Interviewer: The starting design is a 94-residue minibinder against LYR motif-containing protein 2 from mosquitoes (Culicidae).

Target: MSKLPKAALSLKQFMLRQEVLKLYRTIFRTIRQVPDASSRRELRDWARADFRNNRNQTDELAIKMLLQHGNRSLKELQTSLELSGSGPTDTASHSDATKRS

Starting design: SISDEERKELVEKQLSLIEERKKSFEEYAKKVGKEDGEDARDIKLSAEEVAEELVNLGNHLKANSENLEEILKVAKILPIFVEEDTQFFAEASN

Folding the sequences together gives this model.
């Protein structure tokens, strides 16, 4: 048992925590697309730390704040990727890319 | 009305399903962990957190094992929760 059972969560609390978990997973998936390795690591470290610090959170207001913050961060990241990763063709091999399968 | 024995059997079945799903995510985390790299590390961490959330669901069920309405809600939620996370991790690994 990695978590101390202070009091069992209500299903409402559990479902809110699942929304946070889904958000973090979406953030990690999106970070995977970041081309700059230093930026990827920084974002991952932040997301891991933020989740770890808040994984025991059961207060509905606090969880809503986590969701708002995470959604804002996700949106900013998606916008940055549109500007740097999804537009240019330099991420694809330069037409001479013979893929080794 | 349902008997105490029938209610306990339903709780035990849901707890067994929860444990089975938890093990599946733990095994997935191990598989992904073999794929060195930052992406694999993040996916592994996230799968481990899902396994821990299944512990939380089991604790809720244990604390509410005499409340049939709550037991049935867990039974309804569990497959949805597991399927959504499984789909995400399958897509995230590729």
């Amino acid at each position: 048992m990695s978590k101390l059972p202070k009091a069992a969560l209500s299903l409402k609390q559990f479902m809110l925590r699942q929304e946070v978990l889904k958000l973090y997973r979406t953030i990690f998936r999106t970070i995977r697309q970041v081309p700059d390795a230093s930026s990827r690591r920084e974002l991952r470290d932040w997301a891991r730390a933020d989740f770890r610090n808040n994984r025991n959170q059961t207060d509905e207001l606090a969880i809503k704040m986590l969701l708002q913050h995470g959604n804002r961060s996700l949106k900013e990241l998606q916008t940055s990727l549109e500007l740097s990763g999804s537009g240019p063709t330099d991420t694809a091999s330069h037409s001479d890319a013979t893929k080794r399968s | 009305s349902i008997s105490d024995e029938e209610r306990k059997e339903l709780v035990e079945k849901q707890l067994s399903l929860i444990e089975e799903r938890k093990k599946s995510f733990e095994e997935y985390a191990k598989k992904v962990g073999k794929e060195d790299g930052e992406d694999a590390r993040d996916i592994k961490l996230s799968a481990e957190e899902v396994a821990e959330e299944l512990v939380n669901l089991g604790n809720h069920l244990k604390a509410n094992s005499e409340n049939l309405e709550e037991i049935l809600k867990v039974a309804k939620i569990l497959p949805i929760f597991v399927e959504e996370d499984t789909q995400f991790f399958a897509e995230a690994s590729n």

How does it sit on the target?

Designer: Its second and third helices lie against a mostly helical, arginine-rich surface. Binder D39 and D42 pair with target arginines at one end, while binder L57, H60, I77 and F81 gather around target L9, L11 and F14 at the other. All structures and binding outcomes here are computed, with no affinity measurements behind them.

Interviewer: That design is our first baseline. Binder F88 rests against target R25. Is the F88D mutant expected to keep, gain or lose binding?

Designer: It is expected to lose binding. No reliable pose emerges, so there are no new contacts to read. Aspartate could pair with arginine, but it probably cannot replace the ring's broad packing surface.

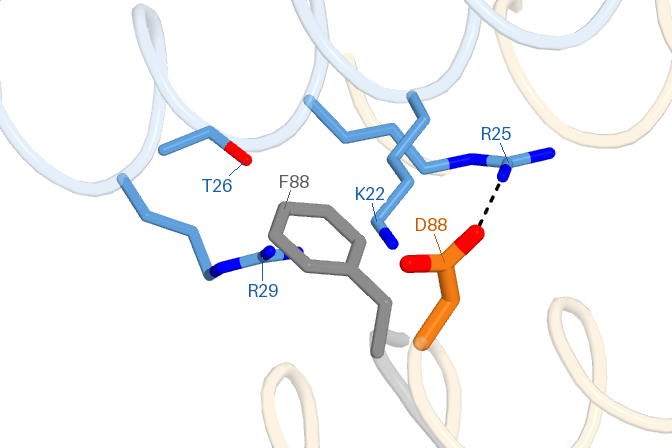
Binder F88D beside target K22, R25, T26 and R29, with the old side chain gray, the new one orange and target residues blue. In every panel, a dashed line is a polar contact in that particular model; some don't hold up in repeat predictions, and the text doesn't count them.

Interviewer: Is the binder worse than the baseline after F88Y, at that same contact with target R25?

Designer: No, it is predicted to bind better, and F88Y joins the baseline. Tyrosine still lies against target R25. No new hydrogen bond explains the gain, though a ring with a hydroxyl may suit these polar surroundings better.

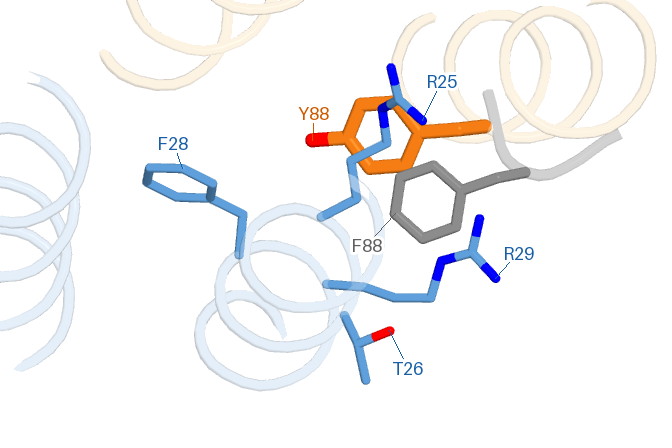
Binder F88Y with target R25, T26, F28 and R29.

Interviewer: Binder E53 forms a salt bridge with target R17, and touches and hydrogen-bonds to target Q18. True or false: with E53W, the binder no longer binds as well as the baseline.

Designer: True, predicted binding is weaker, and the mutant cannot be placed with confidence. Tryptophan may be too bulky for this position.

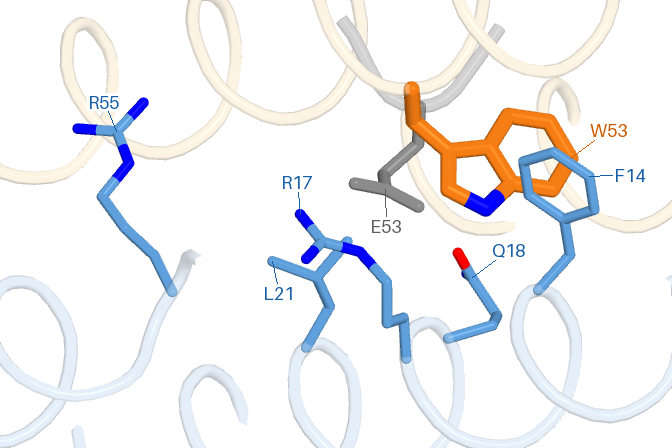
Binder E53W among target F14, R17, Q18, L21 and R55.

Interviewer: Binder E49 contacts target L21, F51 and R55, forming a salt bridge with that arginine. In deciding what to keep, should we expect E49Y to bind worse than the baseline?

Designer: No, it is expected to bind better, so E49Y is carried forward. Tyrosine touches the same three residues and hydrogen-bonds to the backbone of target R17, while binder L45 gains contact with target F51. Filling this partly hydrophobic site and anchoring the hydroxyl apparently outweigh the lost salt bridge.

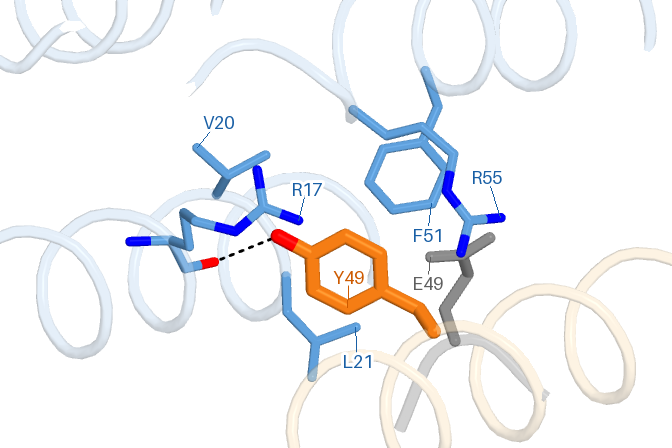
Binder E49Y among target R17, V20, L21, F51 and R55.

Interviewer: Y49L replaces that tyrosine, with its backbone bond and three packing partners. Would swapping the baseline for this mutant improve binding?

Designer: No, it is a predicted setback. Leucine keeps target L21 and F51 but loses R55 and the bond to R17. Binder L45 also loses contact with target R48 and F51, although binder E53 gains some packing. Hydrophobicity alone seems insufficient without tyrosine's reach and polar tip.

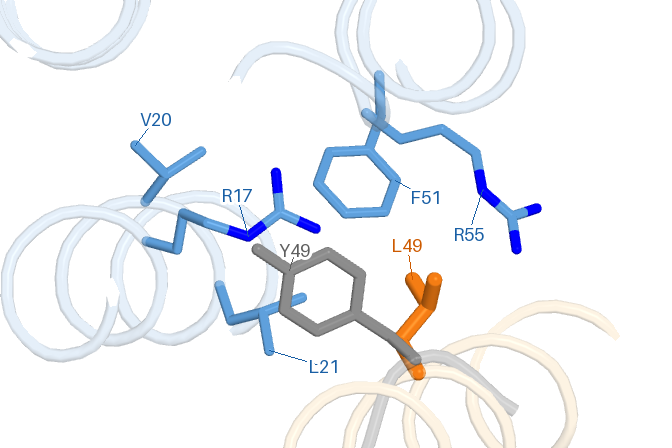
Binder Y49L with target R17, V20, L21, F51 and R55.

Interviewer: Binder F81 sits against target F14 and Q18. Is F81H likely to keep, gain or lose binding?

Designer: The prediction is a loss. Histidine keeps both contacts and even adds a hydrogen bond to target Q18. Its smaller, more polar ring may be a poorer partner for target F14.

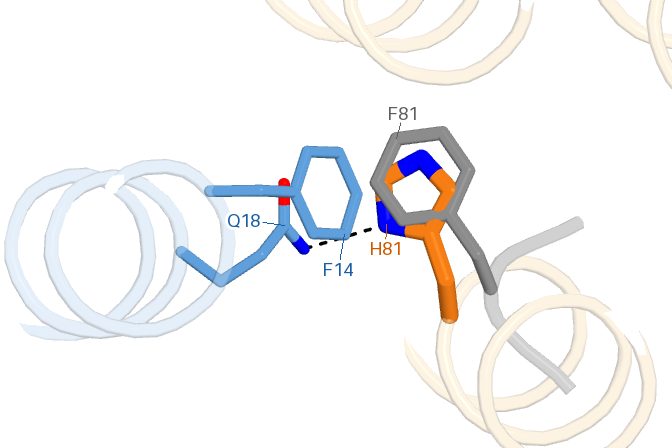
Binder F81H beside target F14 and Q18.

Interviewer: Binder H60 hydrogen-bonds to the backbone of target L9, in a loop, and touches target S10 and L11. Does H60Y make a worse binder than the baseline?

Designer: Yes, it is computed to bind worse. Tyrosine retains the contacts with target S10 and L11 but loses the backbone bond, probably because its polar group lies farther out than histidine's ring nitrogens.

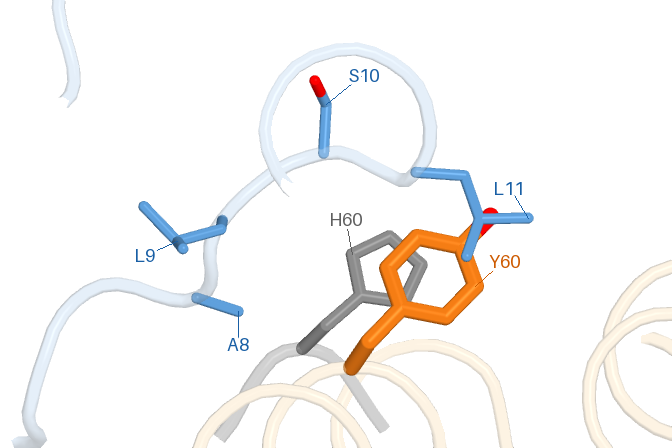
Binder H60Y beside target A8, L9, S10 and L11.

Interviewer: H60F replaces the same histidine at the target loop. True or false: this mutant no longer binds as well as the baseline.

Designer: True, and the predicted loss is large, with no trustworthy pose to inspect. Phenylalanine has no polar group to bond with the target backbone, which may be part of the reason.

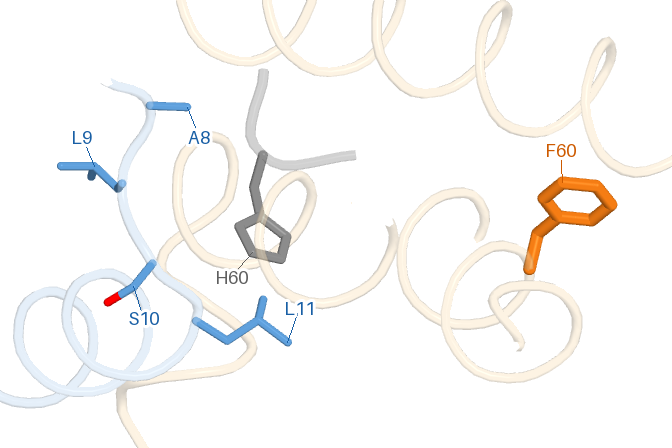
Binder H60F, laid onto the earlier design's pose, with target A8, L9, S10 and L11.

Interviewer: Binder D85 makes a salt bridge with target R25. As a candidate to keep, should D85Q bind worse than the baseline?

Designer: No, it is predicted to bind better, and D85Q enters the baseline. Glutamine hydrogen-bonds to target R25 in place of the salt bridge. That exchange alone does not explain the gain, but glutamine reaches farther, suits a helix better and costs less to shield from water, any of which could help.

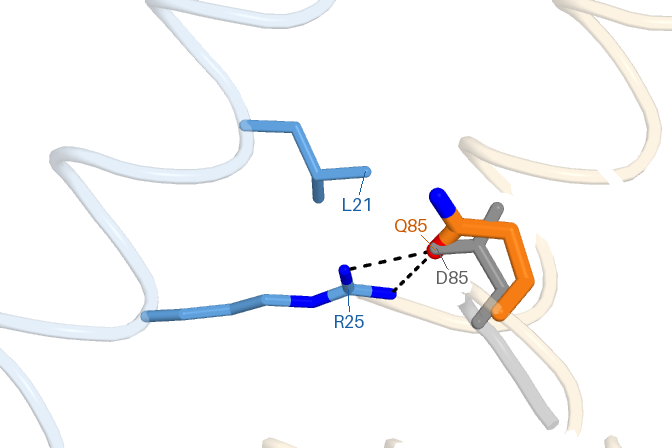
Binder D85Q with target L21 and R25.

Interviewer: In this baseline, binder E53 lies against target R17, pairs with its charge and hydrogen-bonds to target Q18. Would switching to E53L be an improvement?

Designer: No, it is modelled as a lateral change, so E53 stays. Leucine contacts target F14, R17 and Q18, while target R17 gains a salt bridge from binder E52 and a hydrogen bond from binder Y49. New packing and help from neighbors seem to offset the lost polar contacts. This also suggests that tryptophan's trouble here is size or shape more than lost charge.

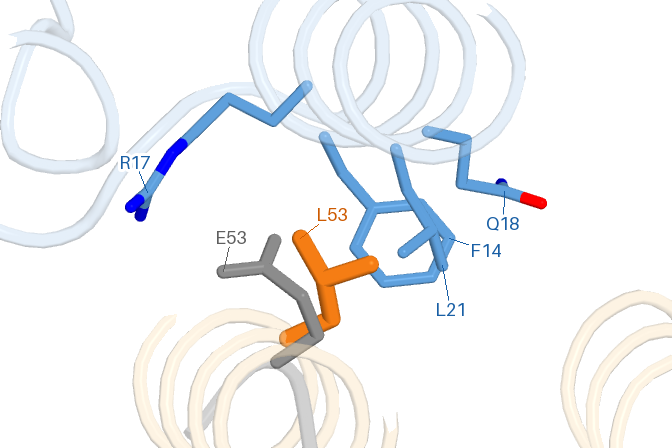
Binder E53L among target F14, R17, Q18 and L21.

Interviewer: H60E replaces the histidine bonded to the backbone of target L9. Should we expect binding to hold, rise or fall?

Designer: It is expected to fall. Glutamate touches target L9, S10 and L11 without making that bond, and binder L45 loses contact with target F51. If histidine donates its hydrogen bond to a backbone carbonyl, a charged glutamate cannot substitute.

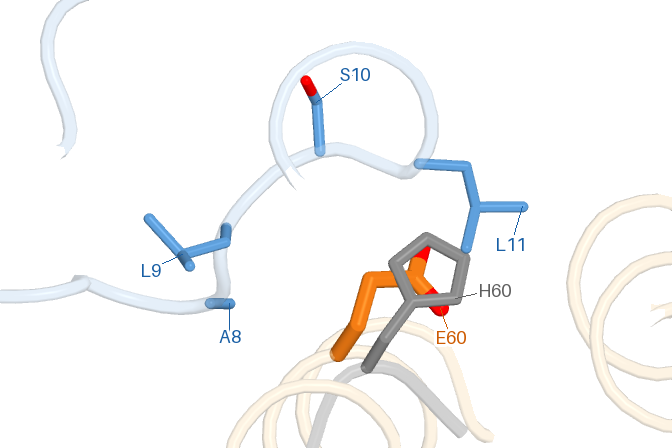
Binder H60E with target A8, L9, S10 and L11.

Interviewer: Binder F89 only grazes target R25. Is the binder worse than the baseline after F89G?

Designer: Yes, far worse in the prediction. Glycine makes no lasting target contact, and the few shifts around binder E38, D39 and E53 do not explain so large a loss. The ring may support the binder's own fold, and glycine may also loosen the third helix, which carries binder Q85 and Y88.

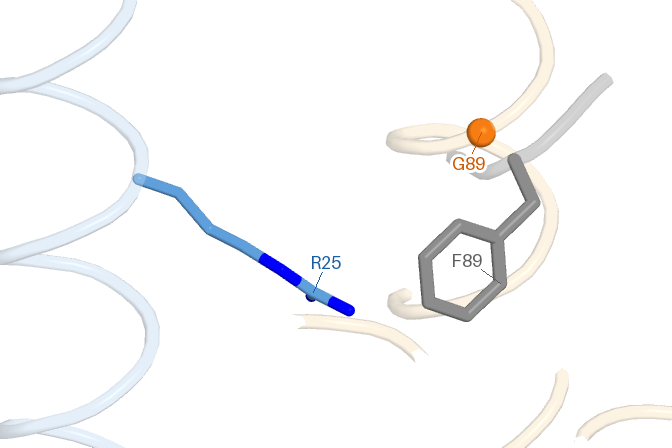
Binder F89G near target R25.

Interviewer: F81Y adds a hydroxyl to the ring lying against target F14 and Q18. True or false: this mutant falls short of the baseline.

Designer: False, it is predicted to bind about as well, and the baseline keeps F81. Tyrosine preserves both contacts and hydrogen-bonds to target Q18. That bond may bring little because it replaces bonds to water.

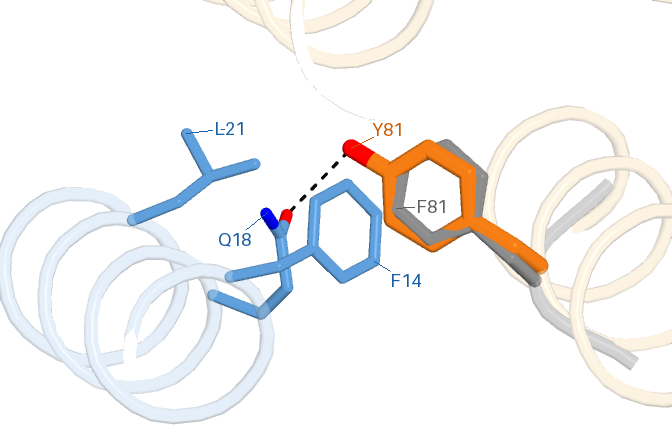
Binder F81Y beside target F14, Q18 and L21.

Interviewer: F81W puts a larger ring at the same contact with target F14 and Q18. When choosing what to keep, should we rank it below the baseline?

Designer: No, its expected binding is about the same, and F81 again stays. Tryptophan keeps both contacts and bonds to target Q18. Histidine, tyrosine and tryptophan all make that bond without an improvement, so an aromatic surface at least as large as phenylalanine's seems to matter more.

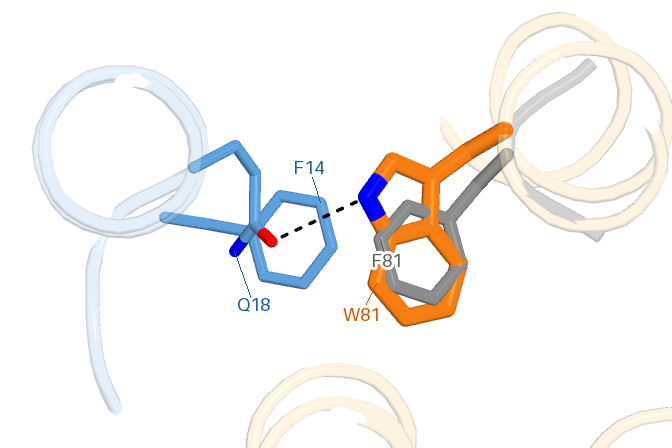
Binder F81W with target F14 and Q18.

Interviewer: H60W changes the residue that bonds to target L9 and rests on target S10 and L11. Would adopting it improve on the baseline?

Designer: No, it is a large predicted setback. The binder shifts its pose, and tryptophan touches only target L9, without the backbone bond. The double ring probably cannot fit against the loop as histidine does.

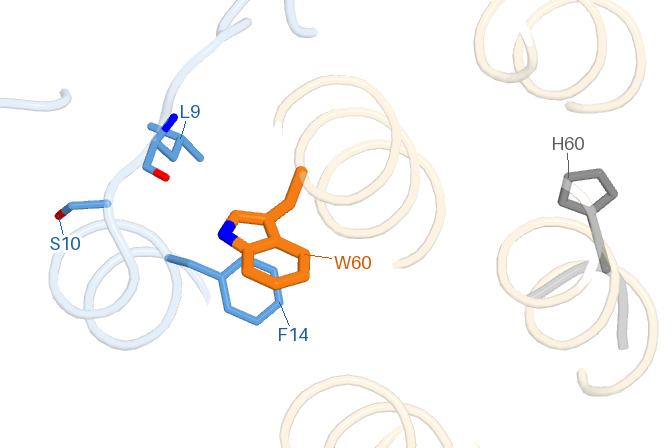
Binder H60W, with the old binder laid onto the new pose, beside target L9, S10 and F14.

Interviewer: Binder I77 nestles against target L11. Is I77F expected to keep, gain or lose binding?

Designer: It is expected to lose binding. Phenylalanine gives up target L11 and only brushes target F14 and Q18. Target Q18 also trades its hydrogen bond with binder E53 for one with binder E84. The compact, branched isoleucine appears to fit this spot better than a flat ring.

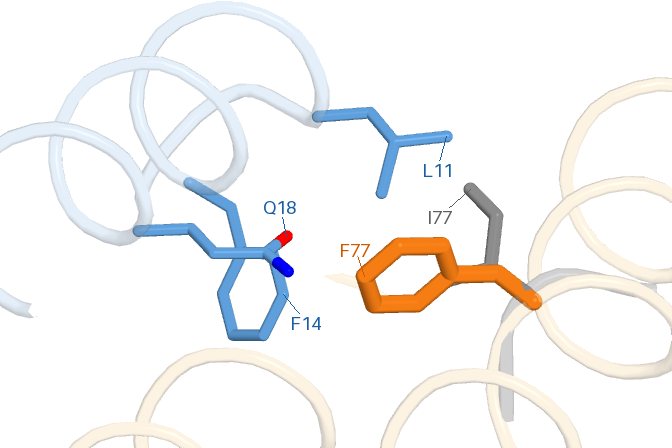
Binder I77F among target L11, F14 and Q18.

Interviewer: H60V puts a small hydrophobic side chain where histidine meets target L9, S10 and L11. Is this a worse binder than the baseline?

Designer: Yes, it is computed to bind far worse. Valine touches target L9 and L11 but loses S10 and the backbone bond. Since both smaller and larger replacements fare worse, histidine probably supplies a particular combination of shape and hydrogen bonding.

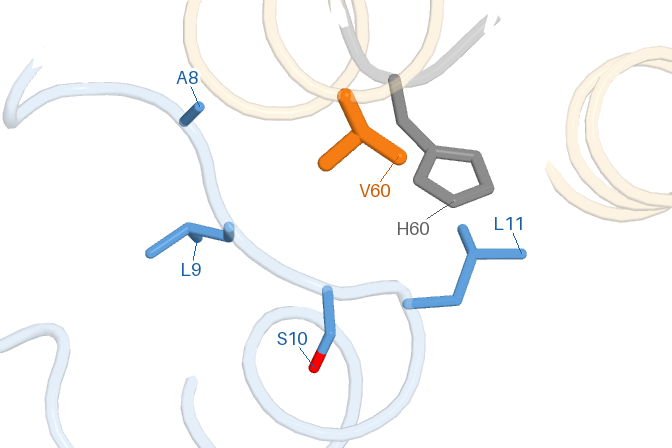
Binder H60V beside target A8, L9, S10 and L11.

Interviewer: Which design ranks best overall?

Designer: The E49Y/D85Q/F88Y mutant. It is predicted to bind far better than the starting design, and its interface is modelled with confidence.

Its sequence: SISDEERKELVEKQLSLIEERKKSFEEYAKKVGKEDGEDARDIKLSAEYVAEELVNLGNHLKANSENLEEILKVAKILPIFVEEQTQYFAEASN

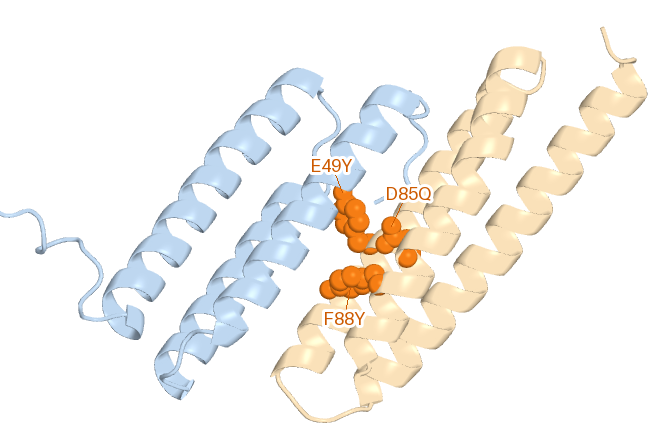
The whole final complex, with the target pale blue, the binder pale orange and the E49Y/D85Q/F88Y side chains as orange spheres.

Interviewer: What does this target want from a binder?

Designer: On the binder's second helix, the predictions favor tyrosine at 49, reaching across target L21, F51 and R55 to the backbone of R17, and histidine at 60, bonded to the backbone of target L9. Position 53 accepts glutamate or leucine. Binder E38, D39 and D42 pair with the cluster of target R32, R44 and R48, though no mutant tests their contribution.

On the third helix, they favor isoleucine at 77 against target L11, and phenylalanine, tyrosine or tryptophan at 81 against target F14 and Q18. Target R25 is best served by glutamine at 85 for hydrogen bonding and tyrosine at 88 for packing.

They argue most strongly against replacing binder H60 or putting glycine at 89, and also against leucine at 49, tryptophan at 53, phenylalanine at 77, histidine at 81 and aspartate at 88. Despite the target's many arginines, the predictions favor a well-fitting neutral side chain over an acidic one at binder positions 49, 85 and 88.